User: The target is Protein required for attachment to host cells.

Target sequence: MKPIKTWIVLADAQTVRVAVNDGPGKGVYGHHVEGLVPPEVTELSDAPGMTNAPNGPNRGGISNPDLKGQAVAGFATDIVAYLDRFFQDSAFQRLVLIAPPAMLGVLRQTLSAPLRDALLGDMPKDLTHLPLDDLPAHLEDMMVV

Starting binder: ERFREYFNDPNDLSGRLFFLFGLPDLTIEEAREVARLFYERVREWFKDNPKIFEKFKRLMEKRFEEFLRRKEAQ

Predicted structure:
């Protein structure tokens, strides 16, 4: 019987962690994520005396919320590319996504077709701070860890 | 019989259950067939591990409740 590894992605706009389950009753352990760096987001007017007024012509006049949205989308794209690389190498067969609603929405939109087919659940919560020993209790509604 | 082949791997029961209950045209009678087949497989493979057996039972109950709520929203 081929083993089924499930990757549980815990993400927000600043952080990504990956937990791994090796089958029913096996619990979870951490996968060390390397090579993912969240994009920095700079507040508008982050230096005294500088103007950050929208350019004219104002086709690129982007506010602070829009810059954070672009950073979230960029980070989500990097996360999915990371997941695709490991999925192609058969490192895991099933996927769980746990992230705040805005980040989760972008992640779901960015998933490749193979990753969407591997998805077995998602959860709109920020659990990036959660000790892994506490994670199984949060997964009871979608898988047996 | 249509759903039986989906429950052929004890390590992927959760993934196959999620897939089947996500089918947009699944009827309530089909969902009951899925549940019966799922419980048949869980008993077959995990009857001697009551802790895991109960976790799968709880998982099915949650998935079925979610399915029923989705049908009520339609």
């Amino acid at each position: 019987m081929k083993p089924i590894k499930t990757w549980i992605v815990l993400a927000d706009a600043q952080t990504v962690r990956v937990a791994v389950n090796d089958g029913p009753g096996k619990g979870v352990y951490g996968h060390h994520v390397e090579g993912l760096v969240p994009p920095e987001v700079t507040e508008l007017s982050d230096a005294p005396g500088m103007t950050n007024a929208p350019n004219g012509p104002n086709r690129g006049g982007i506010s602070n919320p829009d810059l954070k949205g672009q950073a979230v989308a960029g980070f989500a794209t990097d996360i999915v590319a990371y997941l695709d690389r490991f999925f192609q190498d058969s490192a895991f067969q099933r996927l769980v996504l746990i992230a705040p609603p805005a980040m989760l929405g972008v992640l779901r939109q960015t998933l490749s077709a193979p990753l969407r087919d591997a998805l077995l659940g998602d959860m709109p919560k920020d659990l990036t701070h959660l000790p892994l020993d506490d994670l199984p209790a949060h997964l009871e509604d979608m898988m047996v860890v | 019989e249509r759903f039986r082949e989906y429950f052929n791997d004890p390590n992927d029961l959760s993934g196959r259950l999620f897939f089947l209950f996500g089918l947009p045209d699944l009827t309530i009678e089909e969902a009951r067939e899925v549940a019966r087949l799922f419980y048949e497989r869980v008993r077959e493979w995990f009857k001697d591990n009551p802790k895991i057996f109960e976790k799968f039972k709880r998982l099915m109950e949650k998935r079925f409740e979610e399915f029923l709520r989705r049908k009520e929203a339609q």

The structures and binding effects here are model predictions, and experiments might show otherwise. What does the binder mutation N8G do?

Reply: This candidate ranks lower than the starting design, which remains the baseline. N8 sits in a binder loop and only grazes the target's M1, while G8 has no lasting contact. Elsewhere, the binder's R63 gains a hydrogen bond to the backbone of target M142. So little contact is lost that the cost may instead come from glycine loosening the loop.

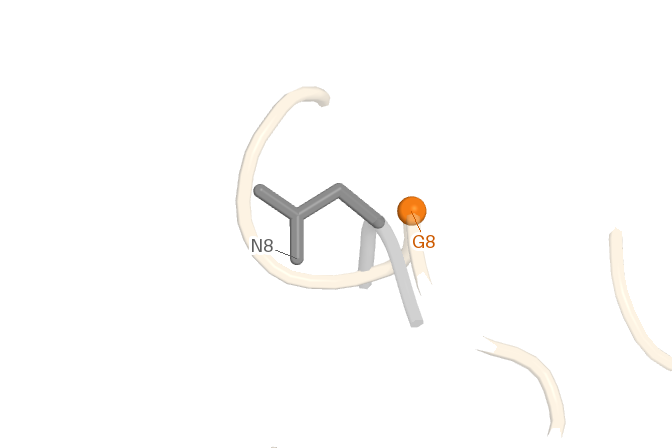
N8G is shown with the old side chain gray and the new one orange; target residues, blue in close-ups, are too distant to appear here. Dashes in these pictures mark polar contacts in a single prediction; the text follows the consensus of the predictions, so the two can differ.

User: What about K62R, in helix 3?

Reply: Predicted binding is essentially unchanged, so the baseline keeps K62. Lysine already lies against the target's D141, and arginine holds that contact while adding a salt bridge. Both are long and positively charged, which may make them interchangeable beside this aspartate.

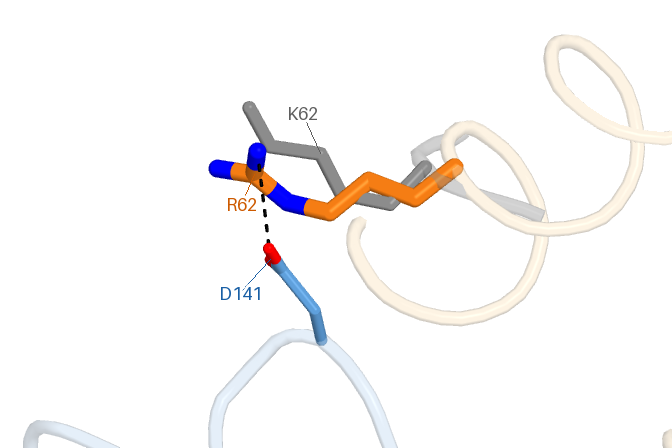
K62R is shown beside the target's D141.

User: How does F18L fare in helix 1?

Reply: It is predicted to bind more tightly and becomes the baseline. F18 touches the target's L119 and L120, whereas L18 touches only L120. The smaller, more flexible leucine may settle against this hydrophobic patch more comfortably than a rigid ring, despite reaching less of it.

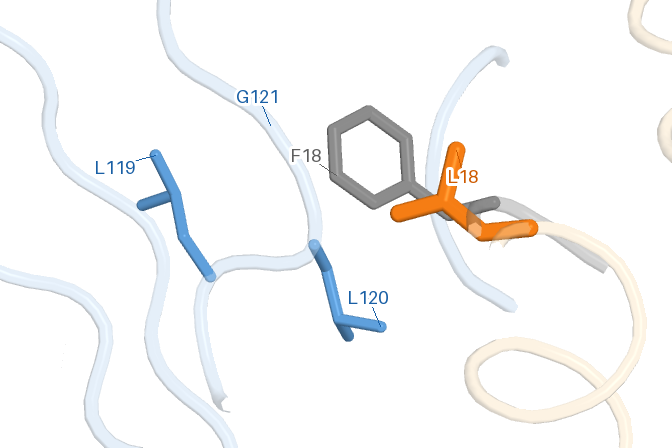
F18L appears with target residues L119, L120 and G121.

User: And I52R, in helix 3?

Reply: Computed binding goes down sharply, and I52 stays. The isoleucine rests on the target's loop residues P24 and G25. With arginine, the binder cannot be placed reliably, so its contacts are unknown. A long, charged side chain plausibly suits this small nonpolar surface poorly.

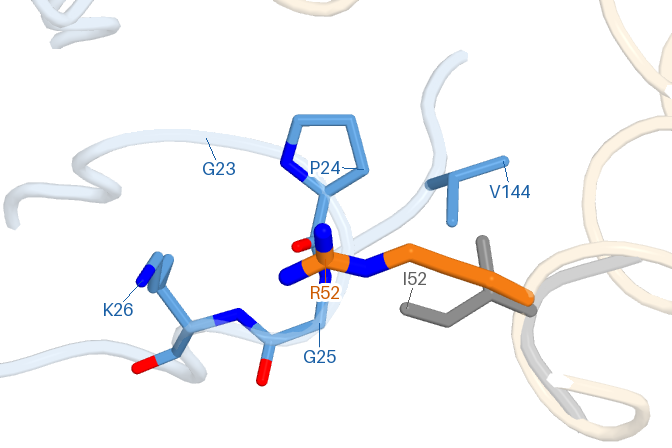
I52R is overlaid on the baseline's pose, with target residues G23, P24, G25, K26 and V144.

User: What happens with L59M, further along that helix?

Reply: The candidate is inferior by the score and is set aside. Both side chains meet the target's M142, and the binder's R63 gains a hydrogen bond to that residue's backbone. The contacts do not explain the drop, though flexible methionine may fit less snugly than branched leucine.

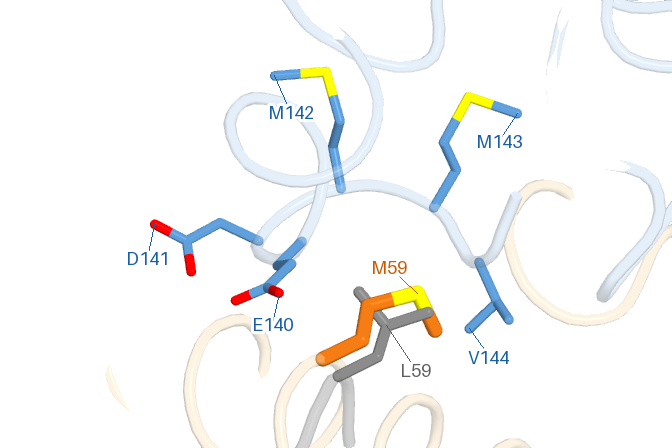
L59M is shown along the target stretch from E140 to V144.

User: What does L18I do?

Reply: Predicted binding is reduced, so L18 is kept. Isoleucine contacts the target's M142 instead of L120. The binder's R63 also moves its hydrogen bond from the backbone of target L120 to that of D141, and binder L59 picks up contact with D141. Branching closer to the backbone seems to shift the interface away from L120.

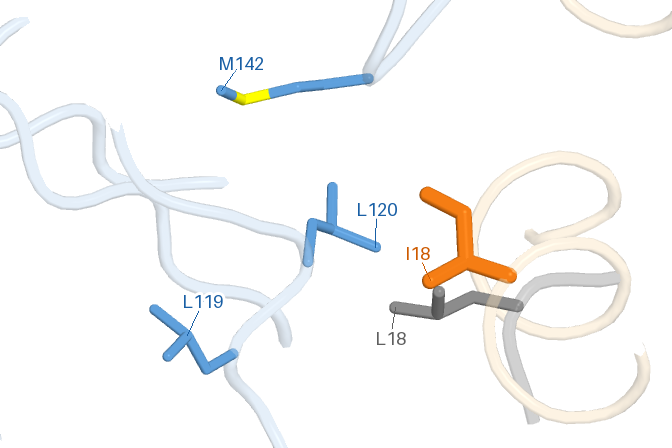
L18I appears with the target's L119, L120 and M142.

User: How about E1S, at the binder's N-terminus?

Reply: It ranks higher, and S1 joins L18 in the baseline. Neither glutamate nor serine makes a persistent target contact here, so the interface offers no direct explanation. Removing a negative charge might help the binder's overall electrostatics, but that is conjecture.

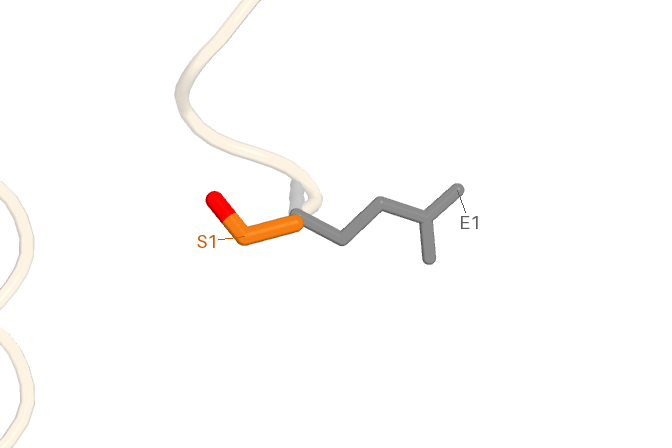
E1S is shown with no target residue near enough to draw.

User: What is the effect of R58Q, in helix 3?

Reply: This candidate is predicted to bind more weakly, and R58 stays. In the baseline, the arginine lies against the target's E140 and forms salt bridges with E140 and D141. The shorter, neutral glutamine holds neither, and losing touch with this acidic pair probably accounts for the decline.

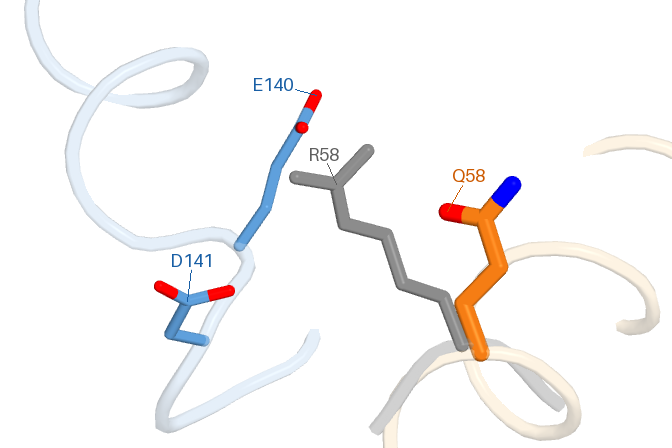
R58Q is drawn with target residues E140 and D141.

User: And L59N?

Reply: It ranks far lower, leaving the baseline as it is. Where leucine sits firmly against the target's M142, asparagine only brushes D141, M142 and M143. The binder's I52 also loses contact with target P24. A short polar side chain likely removes a hydrophobic anchor that helps seat helix 3.

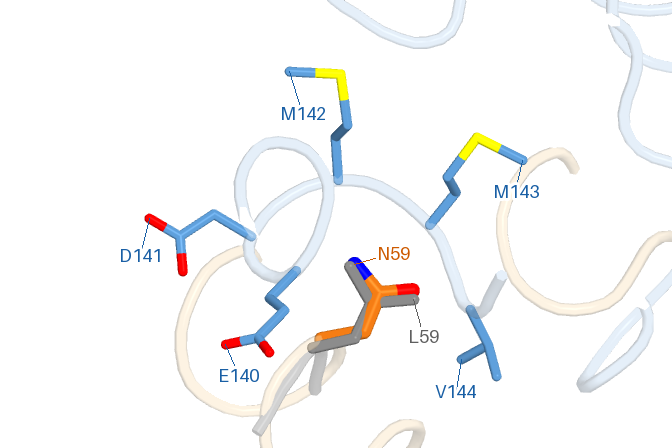
L59N appears beside target residues E140 through V144.

User: What comes of I52A?

Reply: Predicted binding is greatly reduced, and the mutation is dropped. Alanine loses isoleucine's contacts with the target's P24 and G25, and the salt bridge from binder R58 to target E140 disappears too. Being nonpolar is apparently not enough at this position: the side chain also needs the bulk to reach the loop.

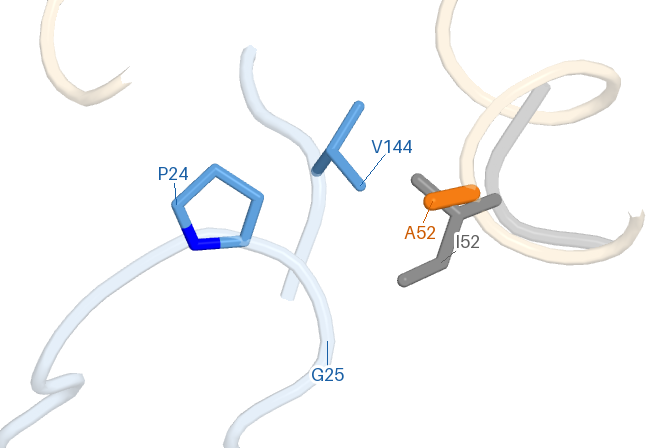
I52A is shown with the target's P24, G25 and V144.

User: How does R63W, in helix 3, compare?

Reply: By the score it is far inferior, so R63 remains. Arginine donates a hydrogen bond to the backbone of target L120. Tryptophan bonds to the backbone of target D141 instead and leans on M142. These new contacts seem a poor substitute for arginine's long, flexible link to L120.

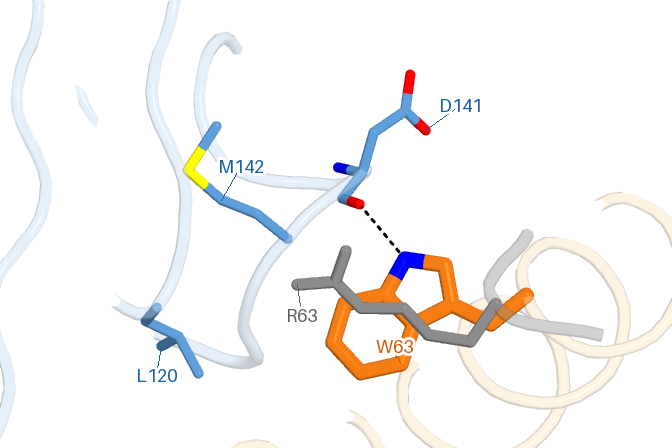
R63W is drawn with target residues L120, D141 and M142.

User: What about D9N, in the loop before helix 1?

Reply: Computed binding goes up, and N9 is carried forward with S1 and L18. D9 rests against the target's M1, whereas N9 forms a hydrogen bond to the backbone of target K2. Asparagine is about the same size as aspartate but can donate a hydrogen bond as well as accept one, which may suit this exposed backbone.

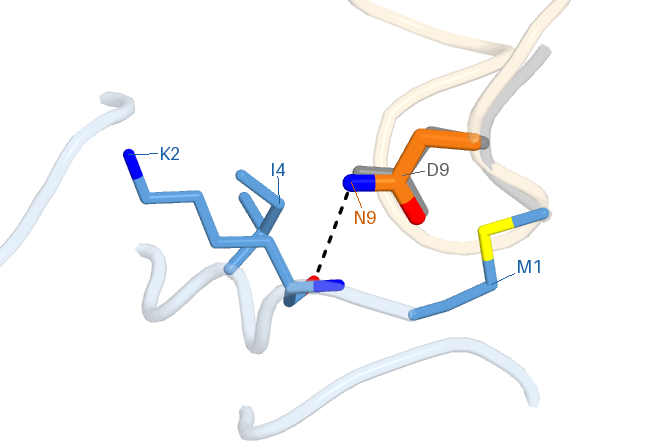
D9N appears with the target's M1, K2 and I4.

User: And D12E, in the same loop?

Reply: The candidate is predicted to bind much more weakly, so D12 stays. Aspartate touches the target's I4 and forms a salt bridge with R94, on a target strand. Glutamate makes only glancing contact with R94, and binder R63 loses its hydrogen bond to target L120. Since the charge is the same, the extra methylene probably upsets a closely spaced pairing.

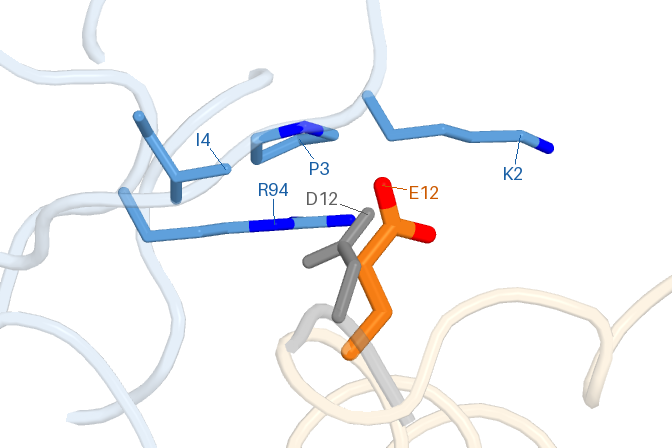
D12E is shown with target residues K2, P3, I4 and R94.

User: Where does N8D land?

Reply: It ranks about level with the baseline, which retains N8. Aspartate skims the target's M1 just as asparagine does. Charge appears to matter little here, consistent with the idea that glycine's drawback is flexibility.

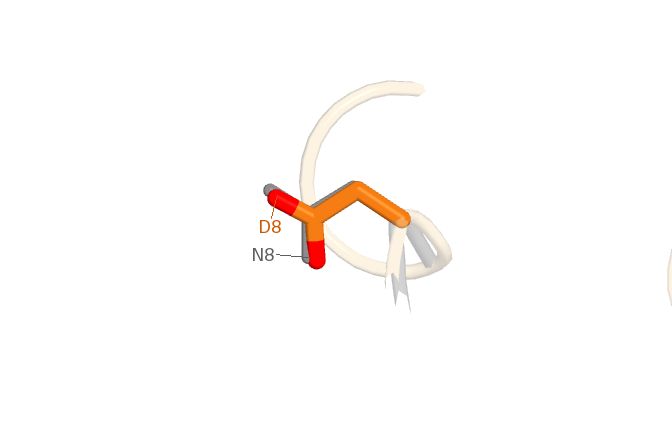
N8D is shown without target residues, as none lies close enough.

User: What does R58Y do?

Reply: Computed binding holds roughly steady, and R58 is retained. Tyrosine gives up the salt bridge to the target's E140 but lies against both E140 and D141. Taken with R58Q, this suggests that staying in contact with the acidic pair matters more than carrying a positive charge.

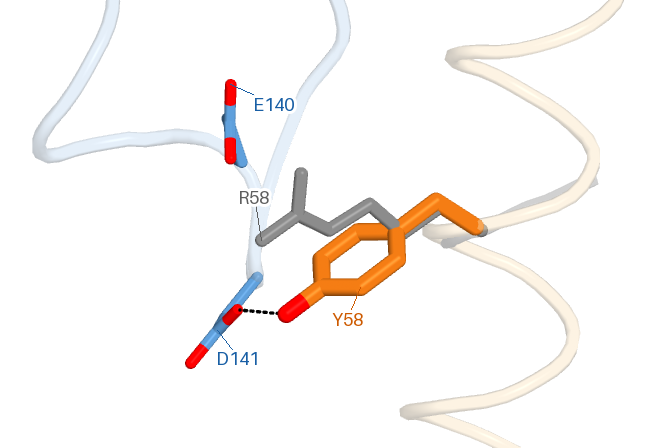
R58Y appears next to the target's E140 and D141.

User: How does I52W turn out?

Reply: It ranks lower and is not adopted. Tryptophan keeps the contact with target G25 and reaches V144, but loses P24. The penalty is milder than with alanine or arginine, so hydrophobic bulk may do part of the job, with isoleucine's shape fitting the loop better.

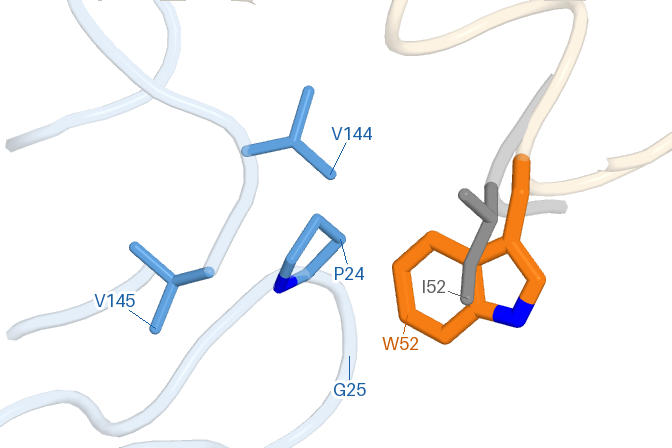
I52W is drawn with target residues P24, G25, V144 and V145.

User: What about N11W, back in the binder loop?

Reply: Predicted binding is reduced, so N11 stays. Asparagine hydrogen-bonds to the backbone of target K2 and touches I4. Tryptophan spreads over the target's M1, P3 and I4 and bonds to the backbone of D22, but the K2 bond is gone, as is the contact between binder S14 and target M143. The large ring may gain its surface by displacing the loop.

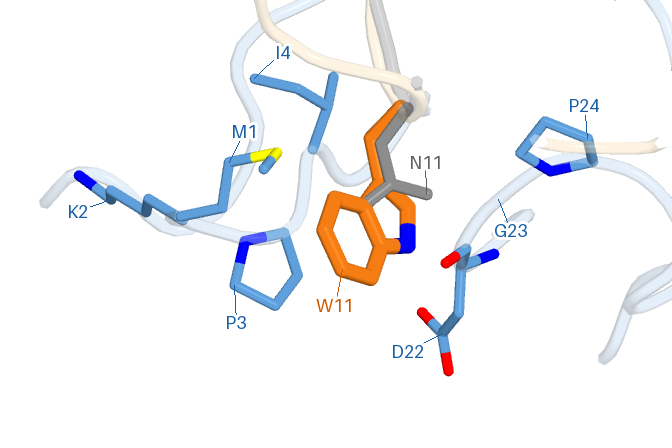
N11W is shown with target residues M1 to I4 and D22 to P24.

User: And L18W?

Reply: Computed binding goes down, and the baseline keeps L18. Tryptophan retains the contact with target L120, adds G121 and M142, and hydrogen-bonds to the M142 backbone. However, binder R58 loses its contact and salt bridge with target E140, and binder R63 switches from the backbone of target L120 to that of D141. The added bulk seems to come at the expense of helix 3's interactions.

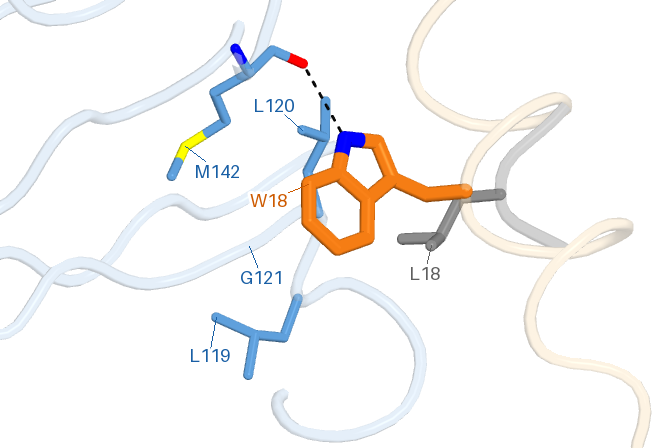
L18W appears with the target's L119, L120, G121 and M142.

User: Which design is best overall?

Reply: The one carrying E1S, D9N and F18L ranks far higher than the start, and its interface is predicted with confidence.

Final binder: SRFREYFNNPNDLSGRLLFLFGLPDLTIEEAREVARLFYERVREWFKDNPKIFEKFKRLMEKRFEEFLRRKEAQ

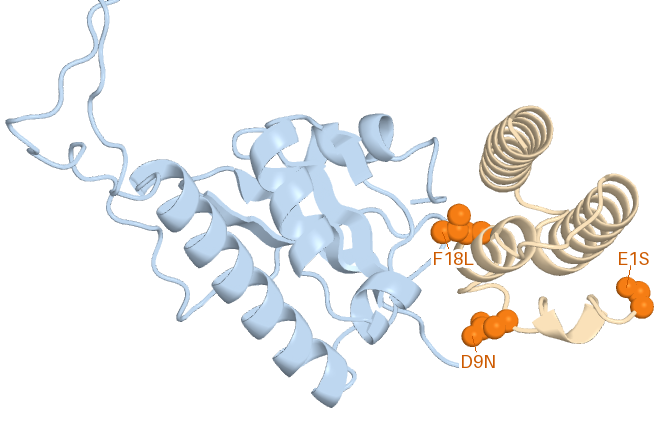
The whole complex is shown with the target pale blue, the binder pale orange, and the side chains from E1S, D9N and F18L as orange spheres.

User: So what does this target want from a binder?

Reply: The predictions favor medium-sized hydrophobic side chains at three binder positions: L18 against target L120, I52 against P24 and G25, and L59 against M142. Shape counts, since even L18I and L59M rank lower.

They also favor well-placed polar groups: binder N9 and N11 bonding to the target's K2 backbone, D12 pairing with target R94, and R63 reaching the backbone of target L120. There is more latitude beside the target's E140 and D141, where binder position 58 accepts arginine or tyrosine, though not glutamine, and 62 accepts lysine or arginine. Away from the interface, serine is preferred to glutamate at position 1.

The predictions weigh most heavily against a tiny or charged residue at 52, a short polar one at 59, a longer acid at 12 and tryptophan at 63. They also disfavor glycine at 8 and tryptophan at 11, 18 or 52, even where the larger ring touches more of the target.